Q: The target is a protein-tyrosine-phosphatase from Campylobacterota: MKRILFVCFANICRSPLAEGIARKLAKESNHNVIIDSAGTHGTHERELPCNSSVKIAALHDVDISQIRARQVKVTDIDNFDYVVVMDTNNKKKLEDLGFEDIYLMGEFGGYAGKNVPDPYVLNDFDDDIKEIYDVYTMIDTCVKDFIKKVSSGSI

The starting design is a 64-residue minibinder: MSKKEKFKRELKKEFKKFMASFREEGKGAISKLFGAEDPEAENEANWFLFKIEEELKKEFKALV

How does it sit on the target?

A: It presents two helices. On binder helix 1, K12, F15 and K16 gather around target F125, while R23 and K27 pair with target D118. Binder helix 2 runs from the target's H41 loop, past target F9 and Y120, back to F125. All structures and effects on binding here are computed, not measured, and reflect how a structure prediction model rates the interface.

Q: Each mutant is compared with its parent, the best design so far. What does E42M do?

A: Binder E42, on helix 2, hydrogen-bonds to target H41 and forms a salt bridge with target K93. With methionine, predicted binding is greatly reduced. No reliable pose emerges, probably because a neutral, greasy side chain cannot replace those polar links.

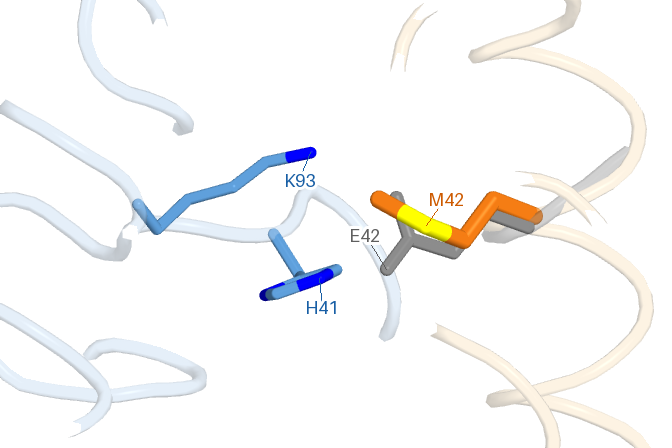
E42M laid onto the parent's pose, with the old side chain gray, the new one orange, and target H41 and K93 blue. Throughout, dashed lines are the polar contacts of just the one model drawn; only those that persist from model to model count as bonds in the text.

Q: And E54I?

A: Binder E54, further along helix 2, hydrogen-bonds to target Y120. This mutant is far inferior by the score and cannot be placed with confidence. Isoleucine has no side-chain group to accept that bond, which may explain the loss.

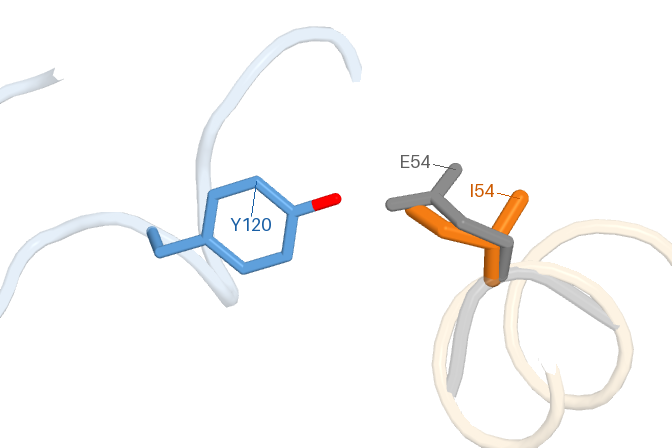
E54I laid onto the parent's pose, beside target Y120.

Q: What about N43D?

A: Binder N43, on helix 2, hydrogen-bonds to target Q71 and the backbone of target G42. Predicted binding is sharply reduced, and the pose becomes uncertain. Aspartate keeps the shape but adds a charge and cannot donate a hydrogen bond, so the amide seems to matter.

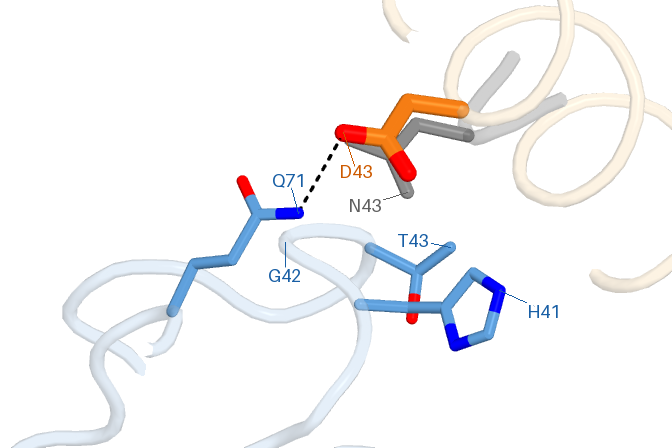
N43D with target H41, G42, T43 and Q71.

Q: How do M19T and K27L fare together?

A: On binder helix 1, M19 rests on target V121, while K27 lies against target F9 and pairs with target D118, near the like charge of target R14. The mutant is far inferior by the score, with no dependable pose. Lost packing or the lost salt bridge could be responsible.

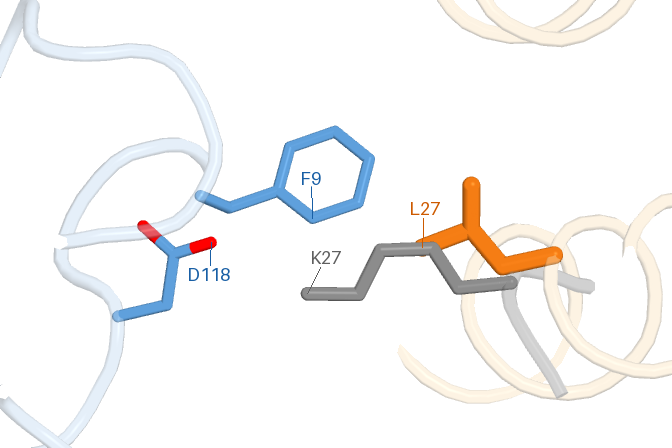
K27L with target F9 and D118.

Q: What happens with E42R?

A: This replaces the binder glutamate linking target H41 and K93. Predicted binding is greatly reduced, and the model finds no convincing placement. Arginine would bring a positive charge toward the lysine; taken with E42M, this suggests the site prefers an acid.

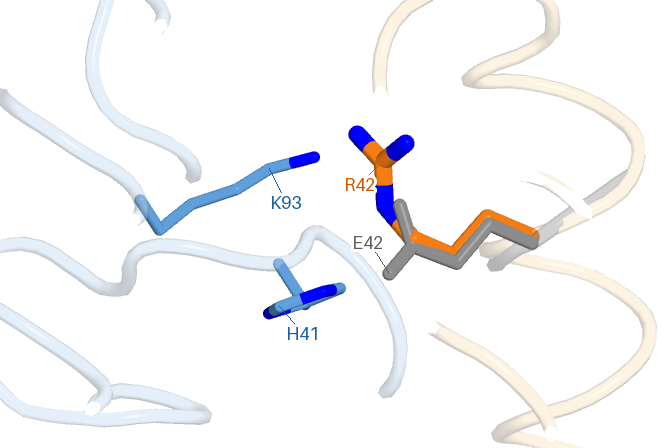
E42R laid onto the parent's pose, near target H41 and K93.

Q: And W47K with E53I?

A: On binder helix 2, W47 only grazes target T43, and E53 hardly reaches target Y120. Predicted binding is greatly improved, and this mutant becomes the parent. Binder K47 now packs against target T43, and I53 against target V121. Binder R23 and K57 also reach V121, and binder M19 gains target F125. Closer packing around that nonpolar patch is a plausible cause, though neither edit can be credited alone.

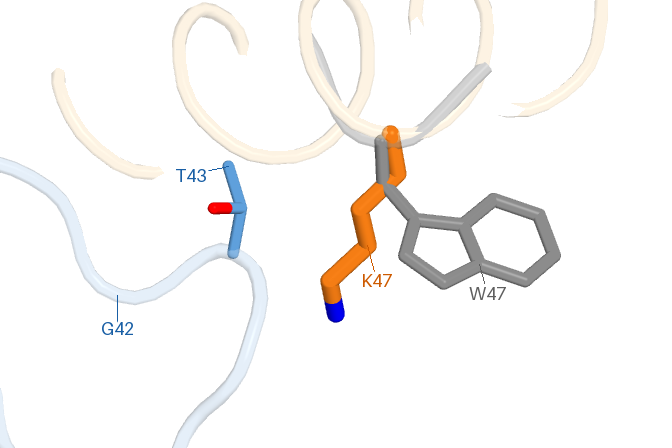
W47K with target G42 and T43.

Q: What does K27F do to this parent?

A: Binder K27 touches target F9 and bridges to target D118, with target R14 nearby. The mutant is far inferior by the score and has no trustworthy pose. A ring might suit F9, but like leucine it cannot pair with the aspartate, which is the likely problem.

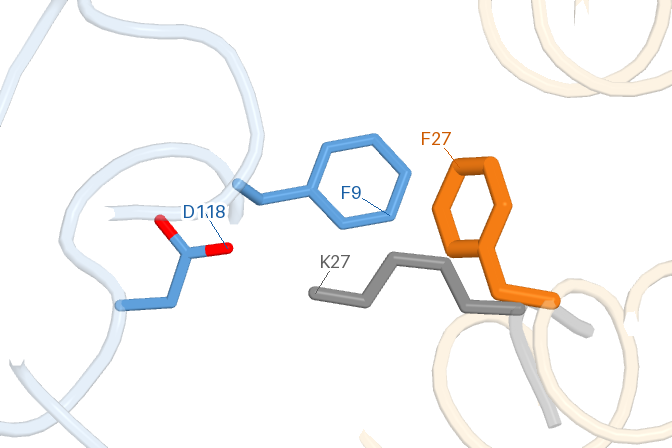
K27F with target F9 and D118.

Q: How about N46M?

A: Binder N46, on helix 2, sits against target F9. Predicted binding is reduced. Methionine keeps F9 and adds target H41 and T43, but binder K12 and K16 lose their salt bridges to target D126, and binder E54 nears the like charge of target D124. The local gain may come with an unhelpful shift of the whole binder.

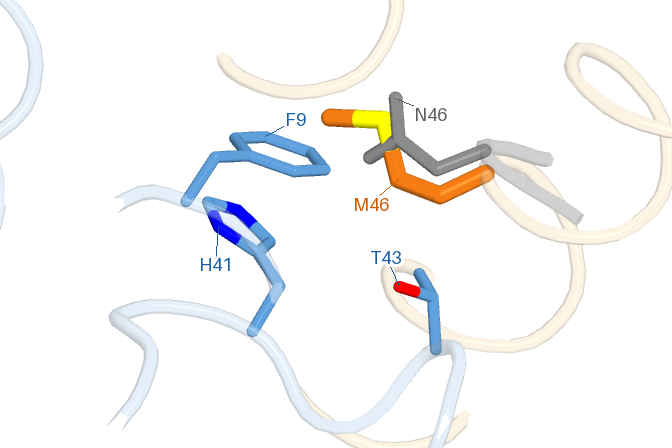
N46M with target F9, H41 and T43.

Q: What of I53E combined with F60N?

A: Binder I53 covers target V121, and F60, late in helix 2, meets target F125. Predicted binding is greatly reduced, leaving no credible pose. Both edits put polar groups against nonpolar partners, a likely cost, but their shares cannot be separated.

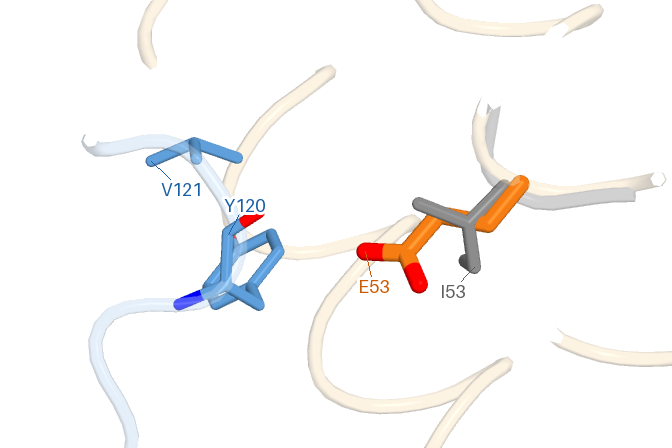
I53E with target Y120 and V121.

Q: And F60I alone?

A: It replaces the binder ring lying against target F125. The mutant is inferior by the score. Isoleucine still touches F125, but binder F15 loses that contact, and binder K12 loses its salt bridge to target D126. The larger aromatic side chain may hold this cluster together better.

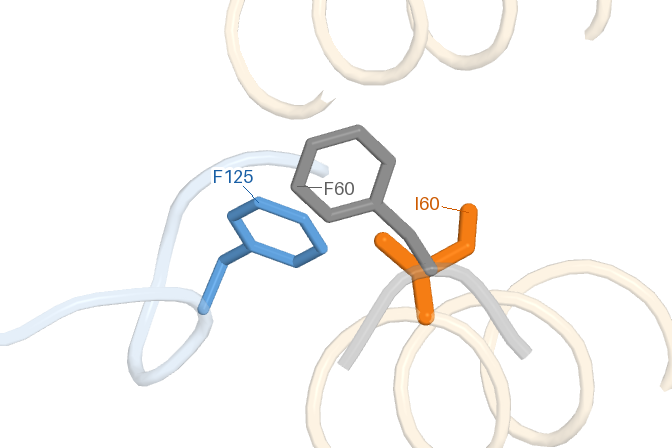
F60I with target F125.

Q: What does F50Y change?

A: Binder F50, midway along helix 2, nestles among target F9, T43, H44 and Y120. Predicted binding is essentially unchanged, so the parent keeps phenylalanine. Tyrosine meets the same residues, suggesting that the ring does the work and the hydroxyl is merely tolerated.

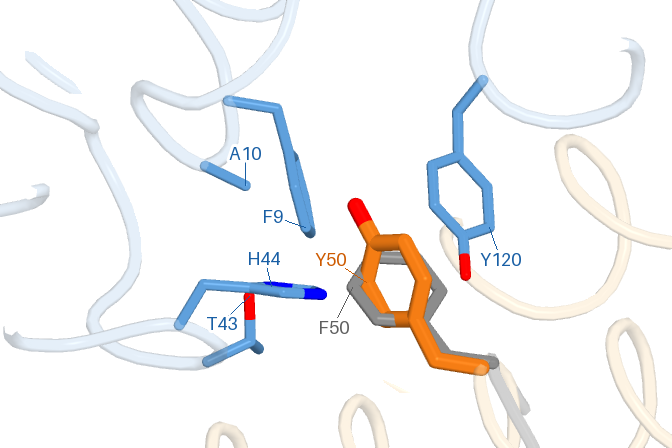
F50Y with target F9, A10, T43, H44 and Y120.

Q: How about N43T with K57S?

A: Binder N43 hydrogen-bonds to the backbone of target G42. Binder K57, on helix 2, bonds to the target backbone at V121 and N123 and leans on V121 and F125. By the score, this pair is far inferior. The threonine touches only target T43 and the serine only target F125. The missing backbone bonds probably matter, though either edit could dominate.

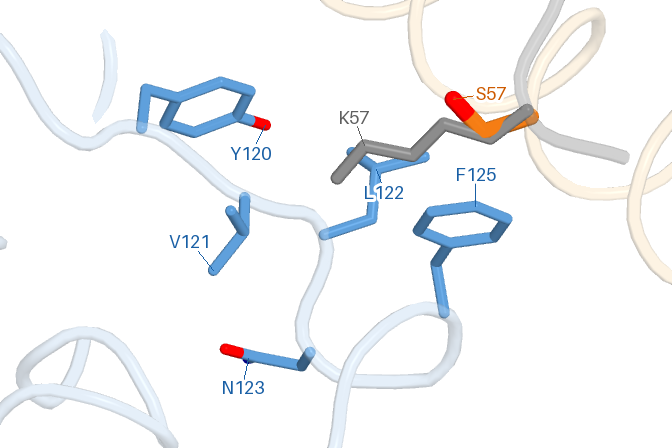
K57S with target Y120, V121, L122, N123 and F125.

Q: And K16Y?

A: Binder K16 lies across target L122 and F125 and pairs with target D126 and D128. Predicted binding is about the same, and the parent stays. Tyrosine retains only L122, so these salt bridges appear dispensable, perhaps because water competes for the charges.

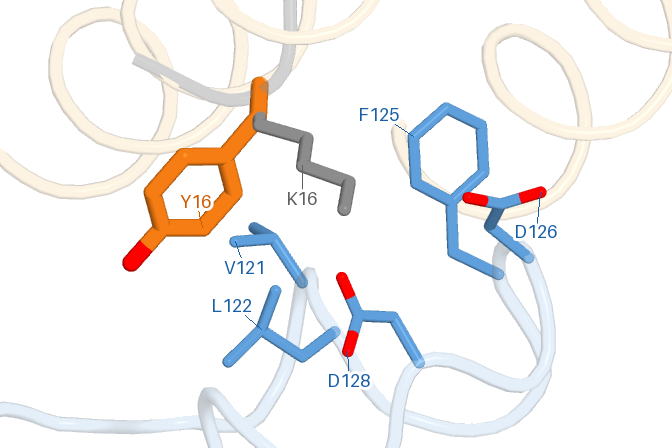
K16Y with target L122, F125, D126 and D128.

Q: What about K16R together with E24N?

A: Binder K16 has the contacts just described, while E24, also on helix 1, sits near the like charge of target D118. Predicted binding is sharply reduced. Arginine keeps target F125 and pairs with target D127, and the asparagine has no lasting contact. Binder F50 loses target Y120, and binder M19 loses target F125. That looser packing may outweigh any relief of repulsion, but which edit causes it is unclear.

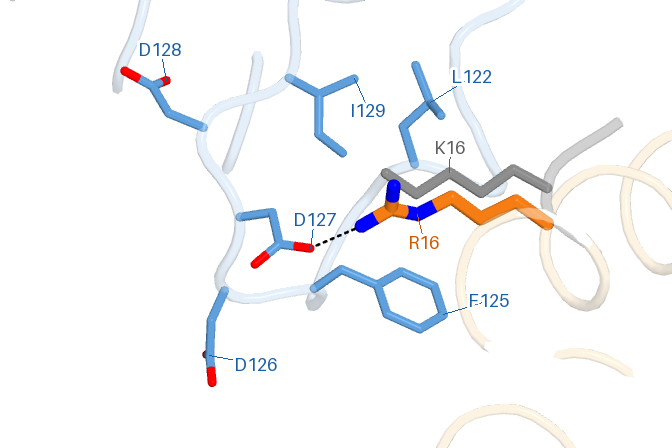
K16R with target L122, F125, D126, D127 and D128.

Q: How does N46T fare?

A: The parent's N46 contacts target F9. With threonine, the design is inferior by the score. It keeps F9 and adds target T43, yet binder M19 comes off target V121 and binder F50 off target Y120. Even a small polar replacement seems to disturb the fit.

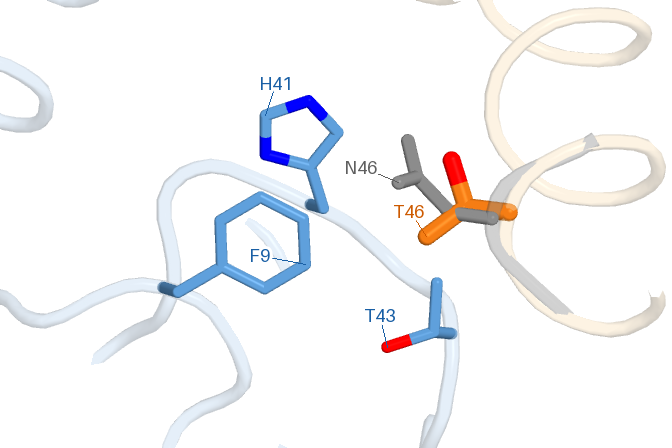
N46T with target F9, H41 and T43.

Q: And N46L?

A: Leucine replaces the same binder asparagine against target F9. Predicted binding is greatly reduced. The new side chain touches target F9, H41 and T43, while binder M19 loses target F125. These contacts do not explain so large a drop.

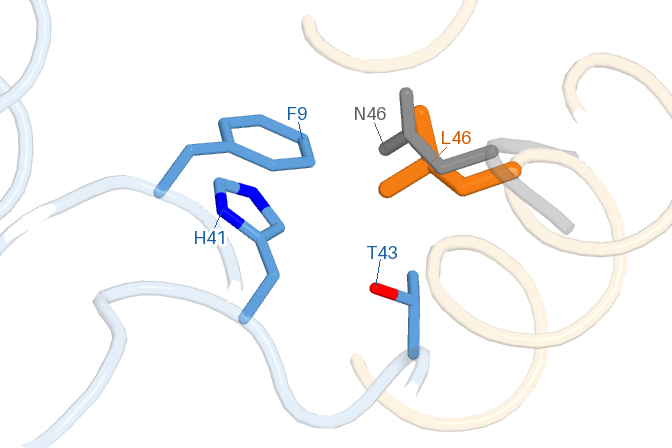
N46L with target F9, H41 and T43.

Q: What does E42D do?

A: Binder E42 rests on and hydrogen-bonds to target H41, and pairs with target K93. Predicted binding is improved, and the edit is carried forward. Aspartate preserves both the hydrogen bond and the salt bridge. Unlike methionine or arginine it keeps the negative charge, and its shorter, less flexible chain may hold that charge in place at lower cost.

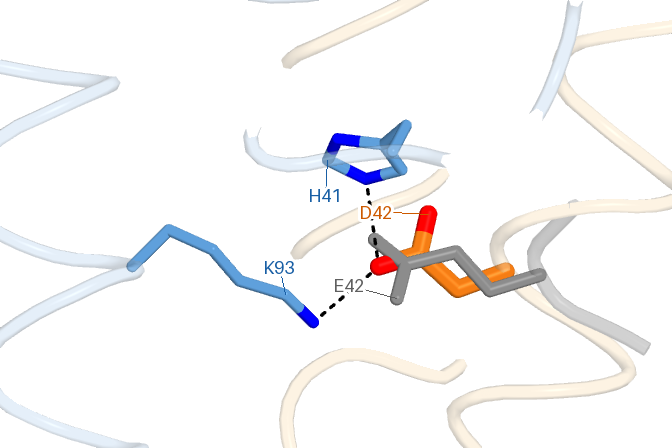
E42D with target H41 and K93.

Q: What does N46M do in the parent carrying D42?

A: Binder N46 still rests on target F9. The mutant is far inferior by the score. Methionine adds target H41, but binder M19 loses target F125 and binder R23 loses target Y120. Asparagine's particular shape and polarity seem to suit this spot better than extra local contact does.

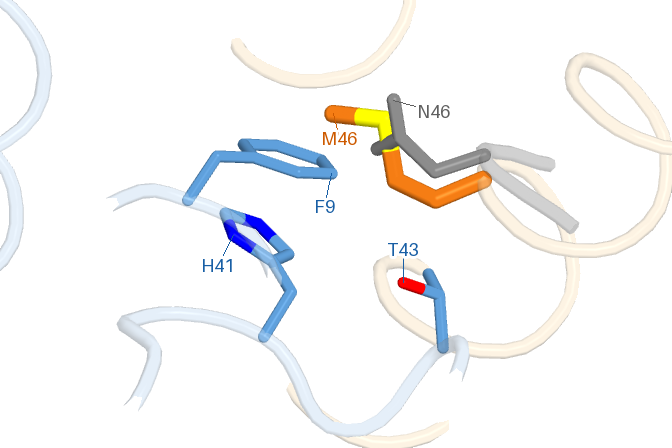
N46M with target F9, H41 and T43.

Q: And R23F?

A: Binder R23, on helix 1, forms a salt bridge with target D118 and lies against target Y120 and V121. Predicted binding is improved, making this the parent. Phenylalanine gives up the salt bridge but packs against D118, Y120 and V121. A rigid ring probably suits the tyrosine and valine surface, while binder K27 still supplies a charged partner for the aspartate.

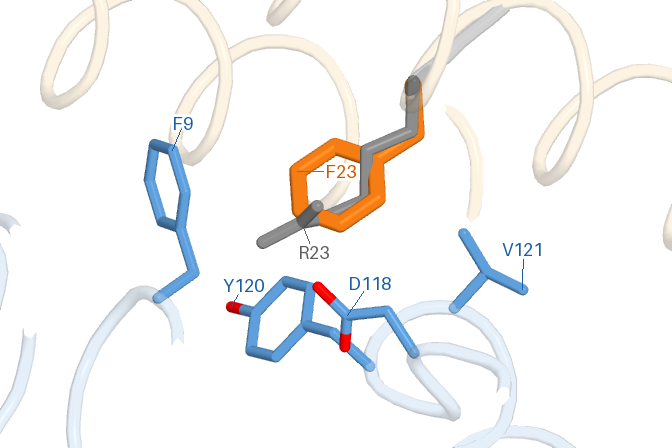
R23F with target F9, D118, Y120 and V121.

Q: Which design comes out best overall?

A: The one carrying R23F, E42D, W47K and E53I. It is far superior to the start by the score, and its interface is predicted with confidence.

Its sequence is: MSKKEKFKRELKKEFKKFMASFFEEGKGAISKLFGAEDPEADNEANKFLFKIIEELKKEFKALV

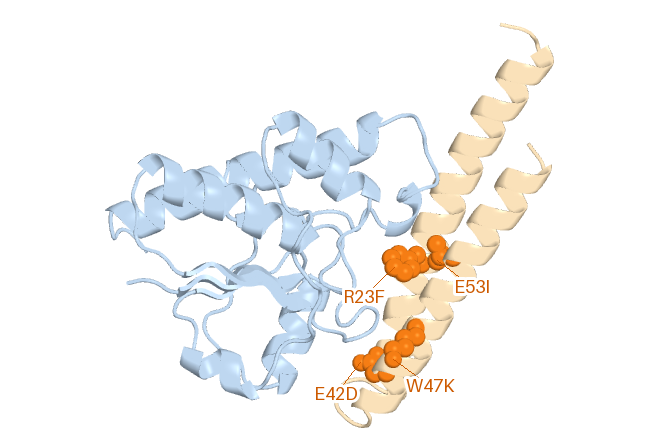
The whole final complex, with the target pale blue, the binder pale orange, and side chains that differ from the start as orange spheres.

Q: What does this target want from a binder?

A: The predictions favor nonpolar cover for target Y120, V121 and F125. That means phenylalanine at binder positions 23 and 60, and isoleucine at 53, whose benefit is seen only together with K47. At binder position 50, either phenylalanine or tyrosine fits among target F9, T43, H44 and Y120.

Around that packing, they favor specific polar partners. Binder position 42 needs an acid, preferably aspartate, for target H41 and K93. Binder N43 serves target G42 and Q71, N46 sits on target F9, E54 bonds to target Y120, and K27 pairs with target D118. Binder K57 also looks worth keeping for its backbone bonds, though the evidence comes from a paired edit. Binder position 16 is more forgiving and accepts tyrosine.

The predictions argue against swapping those polar anchors for greasy side chains, reversing the charge at binder position 42, adding an acid at 43, or shrinking the ring at 60. They also disfavor methionine, leucine and threonine at 46, where each gains contacts locally while the binder loses others elsewhere.